The target is a head-tail adaptor protein, a type of protein that helps join the head of a bacteriophage to its tail. The site of interest spans several strands, a flanking helix and nearby loops, including the stretch at the start of the chain.

Target sequence: MTKAINPSRMRFRIEFGKEKATDQFNPNTGKPIKGFVPEFERWAGQWSLTQTQQITLAGAGITKAVVFFIRHDSNITDEYEIRKDGDIFTIHSIAYDDGLTADGFDLITCQKVVKHS

The binder is a helical miniprotein of 92 residues that meets this site with its second and fourth helices.

Starting binder sequence: SEAEELLRMVETLFRDTMRAAERALREGADPKEIAFLLLQLSIMYEILEAKIAGGEVDSEELRREVEALRRMPRSEEFVAAAERFFHRFANQ

Folding the sequences together gives this model.
Amino acid sequence: MTKAINPSRMRFRIEFGKEKATDQFNPNTGKPIKGFVPEFERWAGQWSLTQTQQITLAGAGITKAVVFFIRHDSNITDEYEIRKDGDIFTIHSIAYDDGLTADGFDLITCQKVVKHS
Amino acid sequence: SEAEELLRMVETLFRDTMRAAERALREGADPKEIAFLLLQLSIMYEILEAKIAGGEVDSEELRREVEALRRMPRSEEFVAAAERFFHRFANQ
């Protein structure tokens, strides 16, 4: 019960999109500004990683990993990026539900993009 | 109890899967790829463990699938099949 996934735990939206030219232009160069362009949204929840799981990832040099869960959608692939609360995430893998039940979920393992600022 | 037996069987399968994946690391697999695989497996196992304890699984089907996987050689194919097993039953 404490770790079960259910629809009530999908309490926020995440955007799926791609980096491409936006409708805005750099006034100094005249070129389109590249950035995240959202294509659609899904309700999602976030899986809380244990300290052991985080230590394992850190040992392999992986930081800022997060796992989102969504209702099964086979159209969502690792070609997309995710934006949540202004942060961009790169998708590493998606563990798809096999579609045998109506209540299936997909697990999206991703990593937050670290920006130099 | 039936739940306790199922938990033991699934725990054994999980440990075998983790061990086989970690062996791949020692044999030259990409450390980042193995770390993500181990993460995914541990999450699916935690979800399945909770479902078994709560009686939210098809016990006969689960037992059948664990037995089938137990007979496989501990190869990359075994790891892939076990990953599909954990994902499937964690999602039910």
């Amino acid at each position: 019960m404490t770790k079960a996934i259910n629809p009530s735990r999908m309490r926020f939206r995440i955007e799926f999109g791609k980096e491409k030219a936006t409708d805005q232009f750099n006034p100094n160069t005249g070129k389109p500004i590249k950035g995240f362009v959202p294509e659609f949204e899904r309700w999602a929840g976030q899986w809380s990683l244990t300290q052991t799981q985080q230590i394992t990832l850190a040992g392999a040099g992986i930081t800022k990993a997060v796992v989102f869960f969504i209702r099964h959608d086979s159209n969502i692939t690792d070609e997309y990026e995710i934006r949540k609360d202004g942060d961009i995430f790169t998708i590493h893998s998606i563990a798809y539900d096999d579609g045998l039940t109506a209540d299936g979920f997909d697990l999206i393992t991703c990593q937050k993009v670290v920006k130099h600022s | 109890s039936e739940a306790e037996e199922l938990l033991r069987m699934v725990e054994t399968l999980f440990r075998d899967t983790m061990r086989a994946a970690e062996r791949a690391l020692r044999e030259g697999a990409d450390p980042k790829e193995i770390a993500f695989l181990l993460l995914q497996l541990s999450i699916m196992y935690e979800i399945l463990e909770a479902k078994i304890a709560g009686g939210e699984v098809d016990s006969e089907e689960l037992r059948r699938e664990v037995e089938a996987l137990r007979r496989m050689p501990r190869s990359e194919e075994f790891v892939a099949a076990a990953e599909r097993f954990f994902h499937r039953f964690a999602n039910q």

All structures and outcomes here are computational predictions, and none comes from an assay. Each variant is built on, and compared with, the best design so far, called the baseline.

Q: Glu46, on the binder's second helix, rests against the target's Trp47. What does Glu46→Met do?

A: The variant ranks about level with the baseline and is not kept. Methionine still meets Trp47 and adds the target's Thr2 and Thr50, but the binder's His87 and Asn91 lose hydrogen bonds to the target backbone. The gains and losses may cancel.

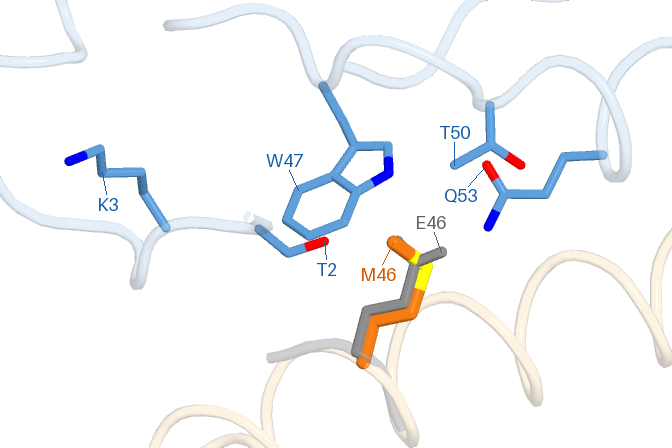
Glu46→Met is shown with the old side chain in gray, the new one in orange, and the target's Thr2, Trp47, Thr50 and neighbors in blue. Here and below, any dashes link polar atoms that lie close in one sampled model; the text goes by what most predictions agree on, which may be fewer bonds.

Q: On the same helix, Ile43 sits against the target's Trp47 and Val67. How does Ile43→Glu fare?

A: It ranks far lower, and the binder can no longer be placed with confidence. Burying a charge against these nonpolar side chains is probably costly.

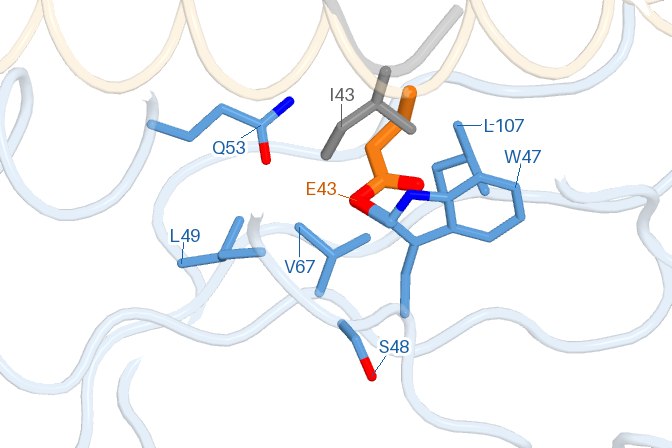
Ile43→Glu appears beside the target's Trp47, Val67 and Leu107.

Q: The binder's Lys32 leans on the target's Ile62. What follows from Lys32→Gln?

A: The predicted effect is neutral, so lysine stays. Glutamine touches the same isoleucine, suggesting that this contact does not need a positive charge.

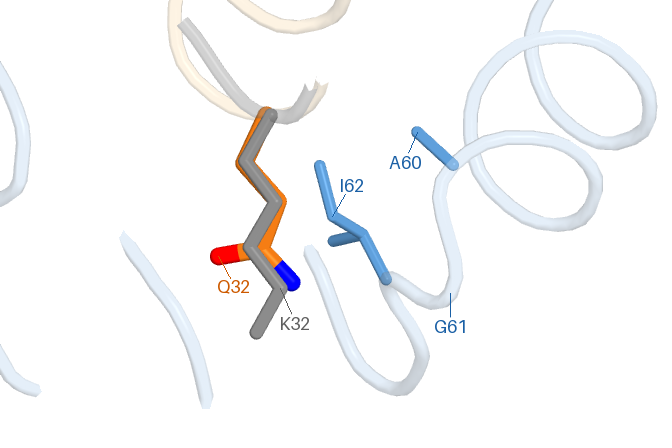
Lys32→Gln is drawn with the target's Ala60, Gly61 and Ile62.

Q: Asn91, on the binder's fourth helix, touches the target's Phe105 and hydrogen-bonds to its backbone. Where does Asn91→Gln rank?

A: It ranks about the same, and the baseline stands. The longer amide preserves both interactions, which may explain the tie, and also reaches the target's Asp97.

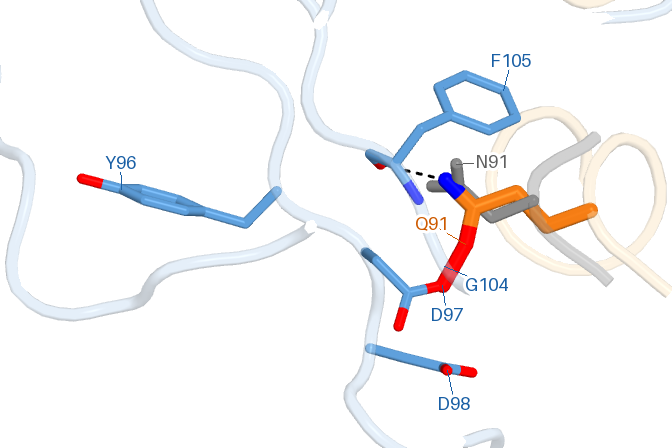
Asn91→Gln is shown near the target's Asp97, Gly104 and Phe105.

Q: What happens when Ile43→Leu puts an isomer in place of the binder residue that meets the target's Trp47 and Val67?

A: The predicted effect is negative, with no dependable model of the complex. Leucine is similarly nonpolar but branches farther from the backbone, so shape seems to matter here as well as polarity.

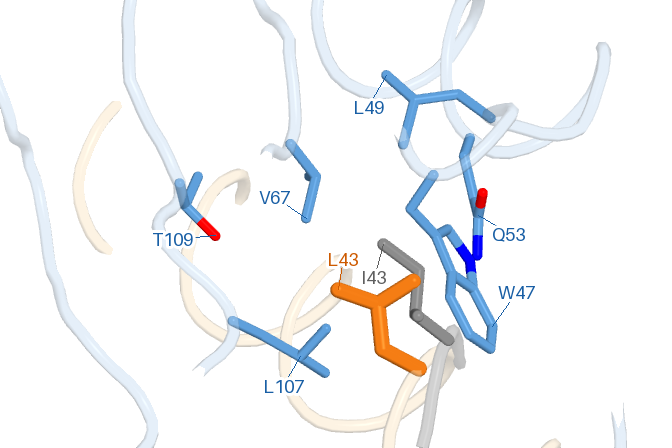
Ile43→Leu lies among the target's Trp47, Leu49, Val67 and Leu107.

Q: Leu39, on the binder's second helix, nestles against the target's Gln53, Leu57 and Val67. How does Leu39→Pro compare?

A: This variant ranks lower, and its position on the target is uncertain. Proline lacks the backbone hydrogen-bond donor that a helix uses, so it may distort the helix while also giving up leucine's reach.

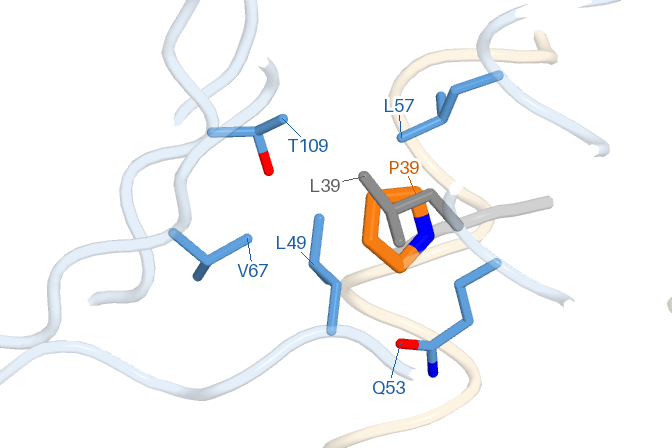
Leu39→Pro is pictured with the target's Gln53, Leu57 and Val67.

Q: What does Leu39→His do in that same spot beside the target's Gln53, Leu57 and Val67?

A: Its predicted effect is strongly negative, and no convincing arrangement of the pair emerges. A rigid, polar ring probably fits poorly in this largely nonpolar space.

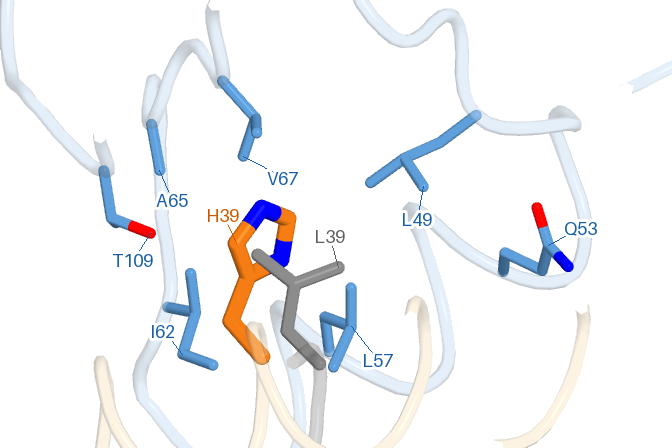
Leu39→His appears with the target's Gln53, Leu57, Val67 and Thr109.

Q: Glu22, on the binder's first helix, has no lasting contact with the target. What comes of reversing its charge with Glu22→Arg?

A: The rank hardly moves, and glutamate is retained. Arginine does not engage the target either, which likely explains the result. Elsewhere, binder Leu38 meets target Thr56, while binder Asn91 stops resting on target Phe105.

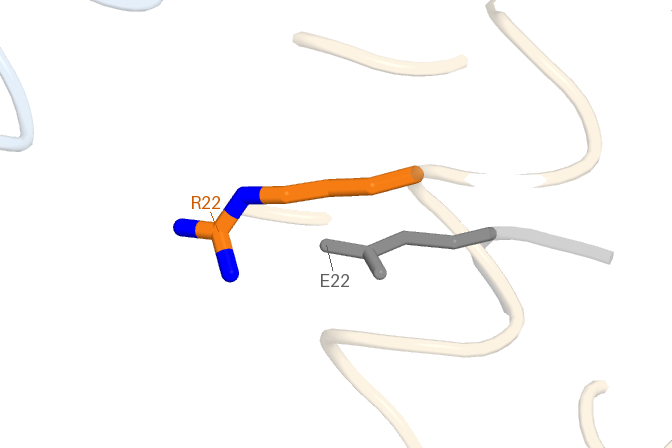
Glu22→Arg is shown with no target residue near enough to draw.

Q: Back at the binder's contact with target Gln53, Leu57 and Val67, how does Leu39→Phe turn out?

A: It ranks lower and yields no reliable placement. Phenylalanine is nonpolar, so its bulk and flat shape are the likelier problem, consistent with histidine's ring also faring poorly.

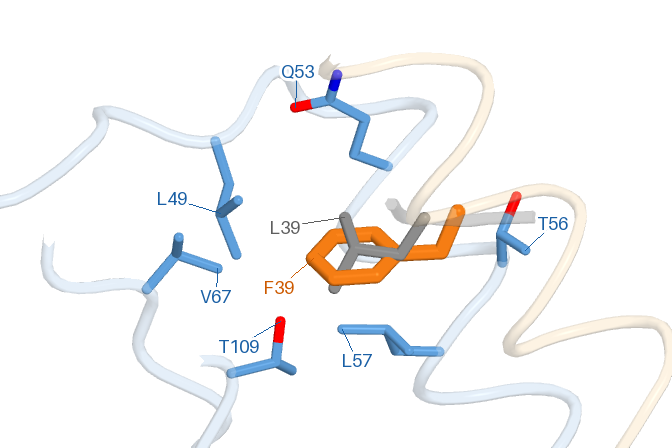
Leu39→Phe is drawn beside the target's Leu49, Gln53, Leu57 and Val67.

Q: Ala35, on the binder's second helix, only grazes the target's Thr56, Leu57, Ala60 and Ile62. What is the effect of Ala35→Ile?

A: The predicted effect is neutral, leaving alanine in place. Isoleucine reaches target Ala60 and binder Phe36 picks up target Ser93, but binder Lys32 leaves target Ile62. The added bulk seems merely to redistribute contacts.

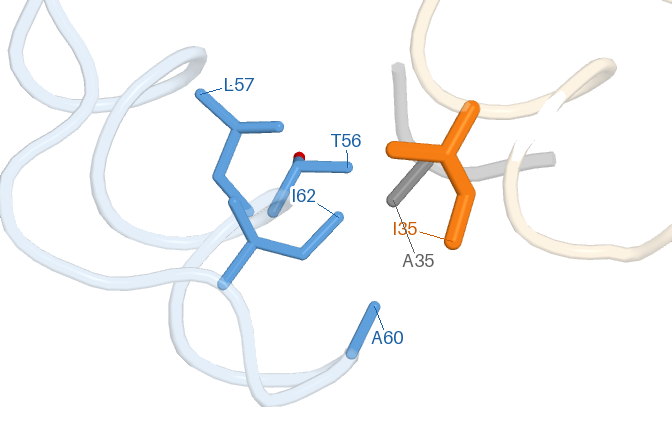
Ala35→Ile faces the target's Thr56, Leu57, Ala60 and Ile62.

Q: Leu39→Gln sets an amide where the binder's leucine meets target Gln53, Leu57 and Val67. Where does it land?

A: It ranks alongside the baseline and is not adopted. Glutamine keeps the Leu57 contact and hydrogen-bonds to target Thr109, although binder Ser42 loses its bond to Gln53 amid other small shifts. Unlike the rings, this flexible chain can apparently fit and find a partner for its polar end.

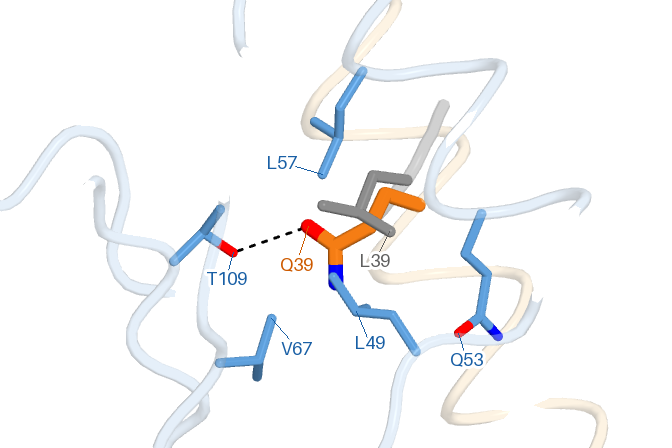
Leu39→Gln is shown with the target's Gln53, Leu57 and Thr109.

Q: The binder's Asn91 touches target Phe105 and bonds to its backbone. What does Asn91→Tyr bring?

A: The ranking is essentially unchanged, so asparagine remains. Tyrosine spreads over the target's Ala95, Tyr96, Asp97, Phe105 and Leu107. However, binder positions 87 and 91 both lose their hydrogen bonds to the target backbone, which may offset the broader contact.

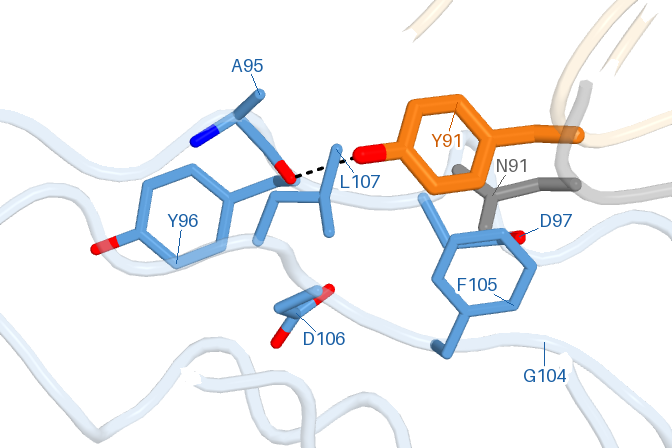
Asn91→Tyr appears near the target's Ala95, Tyr96, Asp97, Phe105 and Leu107.

Q: Ser42, on the binder's second helix, hydrogen-bonds to the target's Gln53. How does Ser42→Leu rank?

A: It ranks far lower, and the modelled complex becomes uncertain. Leucine cannot form that bond, and its larger side chain may crowd the target's helix.

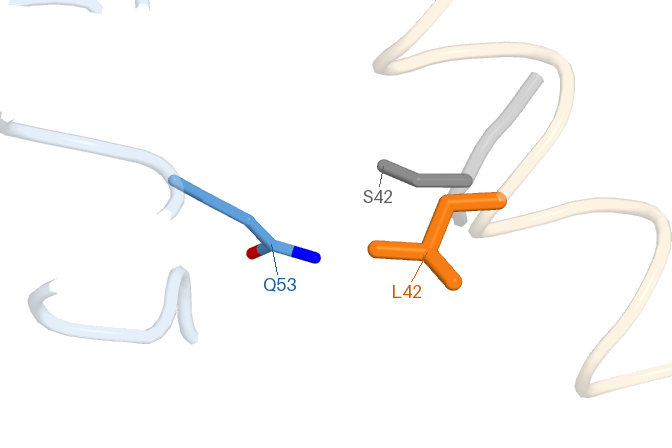
Ser42→Leu is pictured next to the target's Gln53.

Q: What results from Ile43→His, at the binder position lying against target Trp47 and Val67?

A: The predicted effect is sharply negative, with no trustworthy fit to the target. Histidine changes both shape and polarity. Taken with glutamate and leucine, this suggests that a different shape is costly here and that polarity adds to the cost.

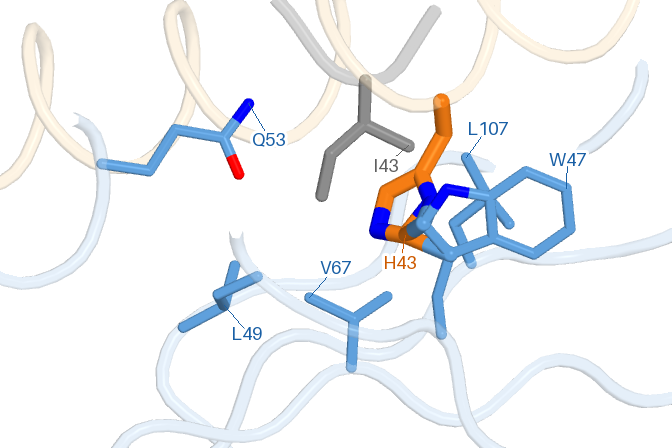
Ile43→His is drawn among the target's Trp47, Leu49, Val67 and Leu107.

Q: Ala50, toward the end of the binder's second helix, lightly brushes the target's Met1 and Lys3. What does Ala50→Asp do?

A: The variant ranks higher and becomes the baseline. Aspartate lies against target Lys3 and hydrogen-bonds to its backbone. It probably helps secure the start of the target chain, which alanine's methyl group has little means of holding.

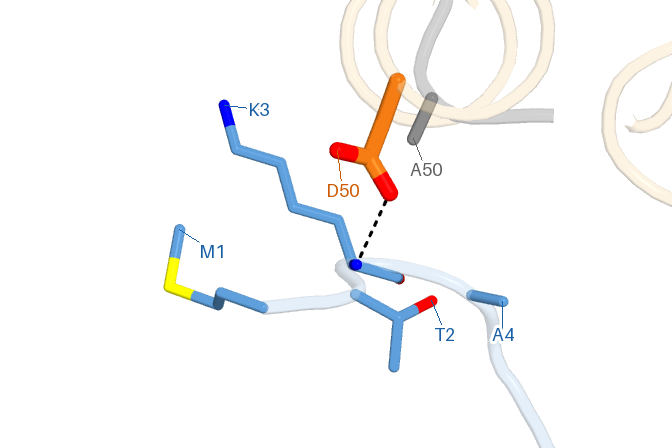
Ala50→Asp is shown beside the target's Met1, Thr2, Lys3 and Ala4.

Q: Phe36, on the binder's second helix, presses against the target's Leu57, Ile62, His92 and Thr109. How does Phe36→Ile fare?

A: The predicted effect is strongly positive, and the replacement joins Asp50 in the baseline. Isoleucine gives up target Leu57, keeps the other partners and adds Ser93. The binder's Lys32, Leu39 and Glu46 now reach the target's His92, Leu49 and Lys3, respectively, though binder Gln40 and Glu46 lose hydrogen bonds. The smaller side chain may let the whole helix settle more snugly.

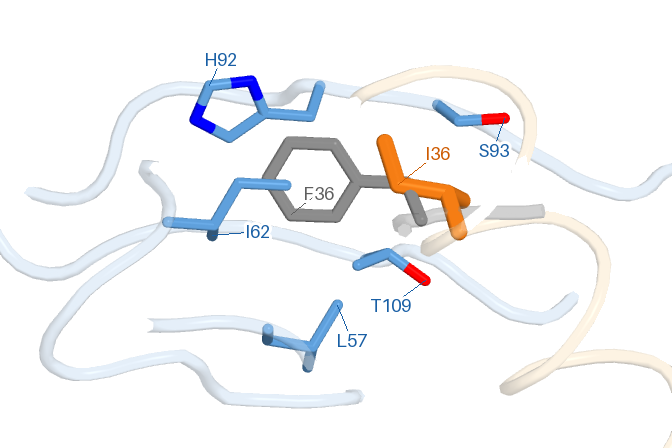
Phe36→Ile appears with the target's Leu57, Ile62, His92, Ser93 and Thr109.

Q: In this baseline, the binder's Asp50 touches target Lys3 and hydrogen-bonds to its backbone and to target Thr2. What follows from Asp50→Trp?

A: The variant ranks far lower, so aspartate stays. Tryptophan lies against the target's Ala4 and Asn6 instead, and binder Lys32 and Ile36 both lose touch with target His92. The ring's contacts apparently cannot make up for aspartate's hydrogen bonds.

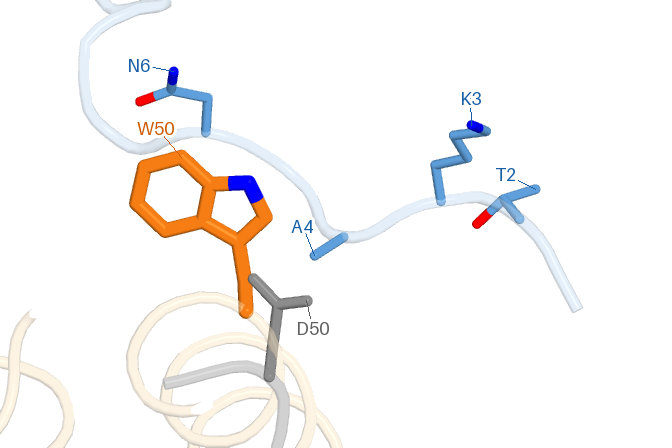
Asp50→Trp is pictured with the target's Thr2, Lys3, Ala4 and Asn6.

Q: Ile47, on the binder's second helix, contacts the target's Lys3, Ile5 and Trp47. What is the effect of Ile47→Lys?

A: The predicted effect is heavily negative, and no well-defined complex results. Lysine likely brings a charge into a nonpolar patch, close to the like charge of target Lys3.

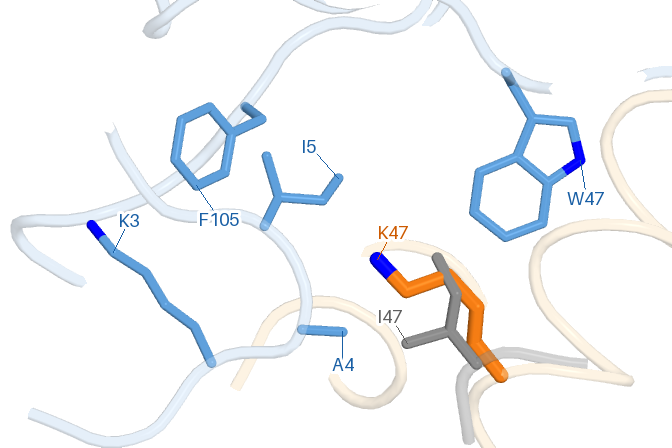
Ile47→Lys is drawn near the target's Lys3, Ile5 and Trp47.

Q: Glu83, on the binder's fourth helix, just skims the target's Ala95. Where does Glu83→His rank?

A: It ranks higher and is carried forward. Histidine makes only the same glancing contact. Elsewhere, binder Gln40 switches its hydrogen bond from target Thr109 to Ser93, and binder Ser42 loses its bond to target Gln53. These contacts do not clearly explain the gain.

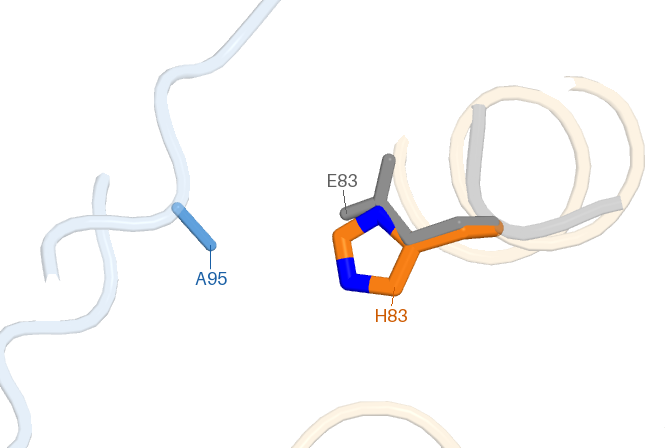
Glu83→His is shown beside the target's Ala95.

The best design overall carries Phe36→Ile + Ala50→Asp + Glu83→His. It ranks far higher than the start, and its interface is predicted with confidence.

Final binder sequence: SEAEELLRMVETLFRDTMRAAERALREGADPKEIAILLLQLSIMYEILEDKIAGGEVDSEELRREVEALRRMPRSEEFVAAAHRFFHRFANQ

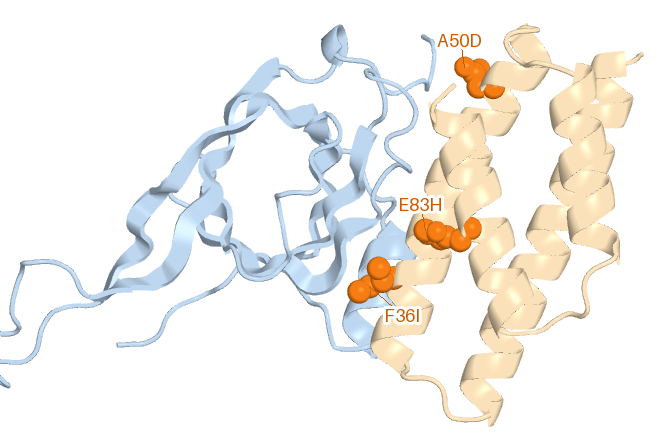
The whole final complex shows the target in pale blue, the binder in pale orange, and the side chains changed from the start as orange spheres.

Against this target, the predictions favor a stripe of branched, nonpolar side chains along the binder's second helix: Ile36, Leu39, Ile43 and Ile47. These cover the target from Ile62 and His92, across Leu57 and Val67, to Trp47 and Ile5. Fit appears to count for more than size, since isoleucine outranks phenylalanine at binder position 36 and leucine at 43. Flexible glutamine is tolerated at 39.

Around that stripe, the predictions favor polar residues. The binder's Asp50 bonds to the target's Thr2 and Lys3, while His87 and Asn91 on the fourth helix engage the region around target Tyr96, Asp97 and Phe105. Histidine is preferred to glutamate at binder position 83, for unclear reasons. Serine at 42 may matter for its small size, as the best design does without its hydrogen bond.

Binder positions 22, 32, 35, 46 and 91 accept the replacements tried with little change. The things to avoid are rings or proline at 39, bulk at 42, charged or polar side chains at 43, lysine at 47 and tryptophan at 50.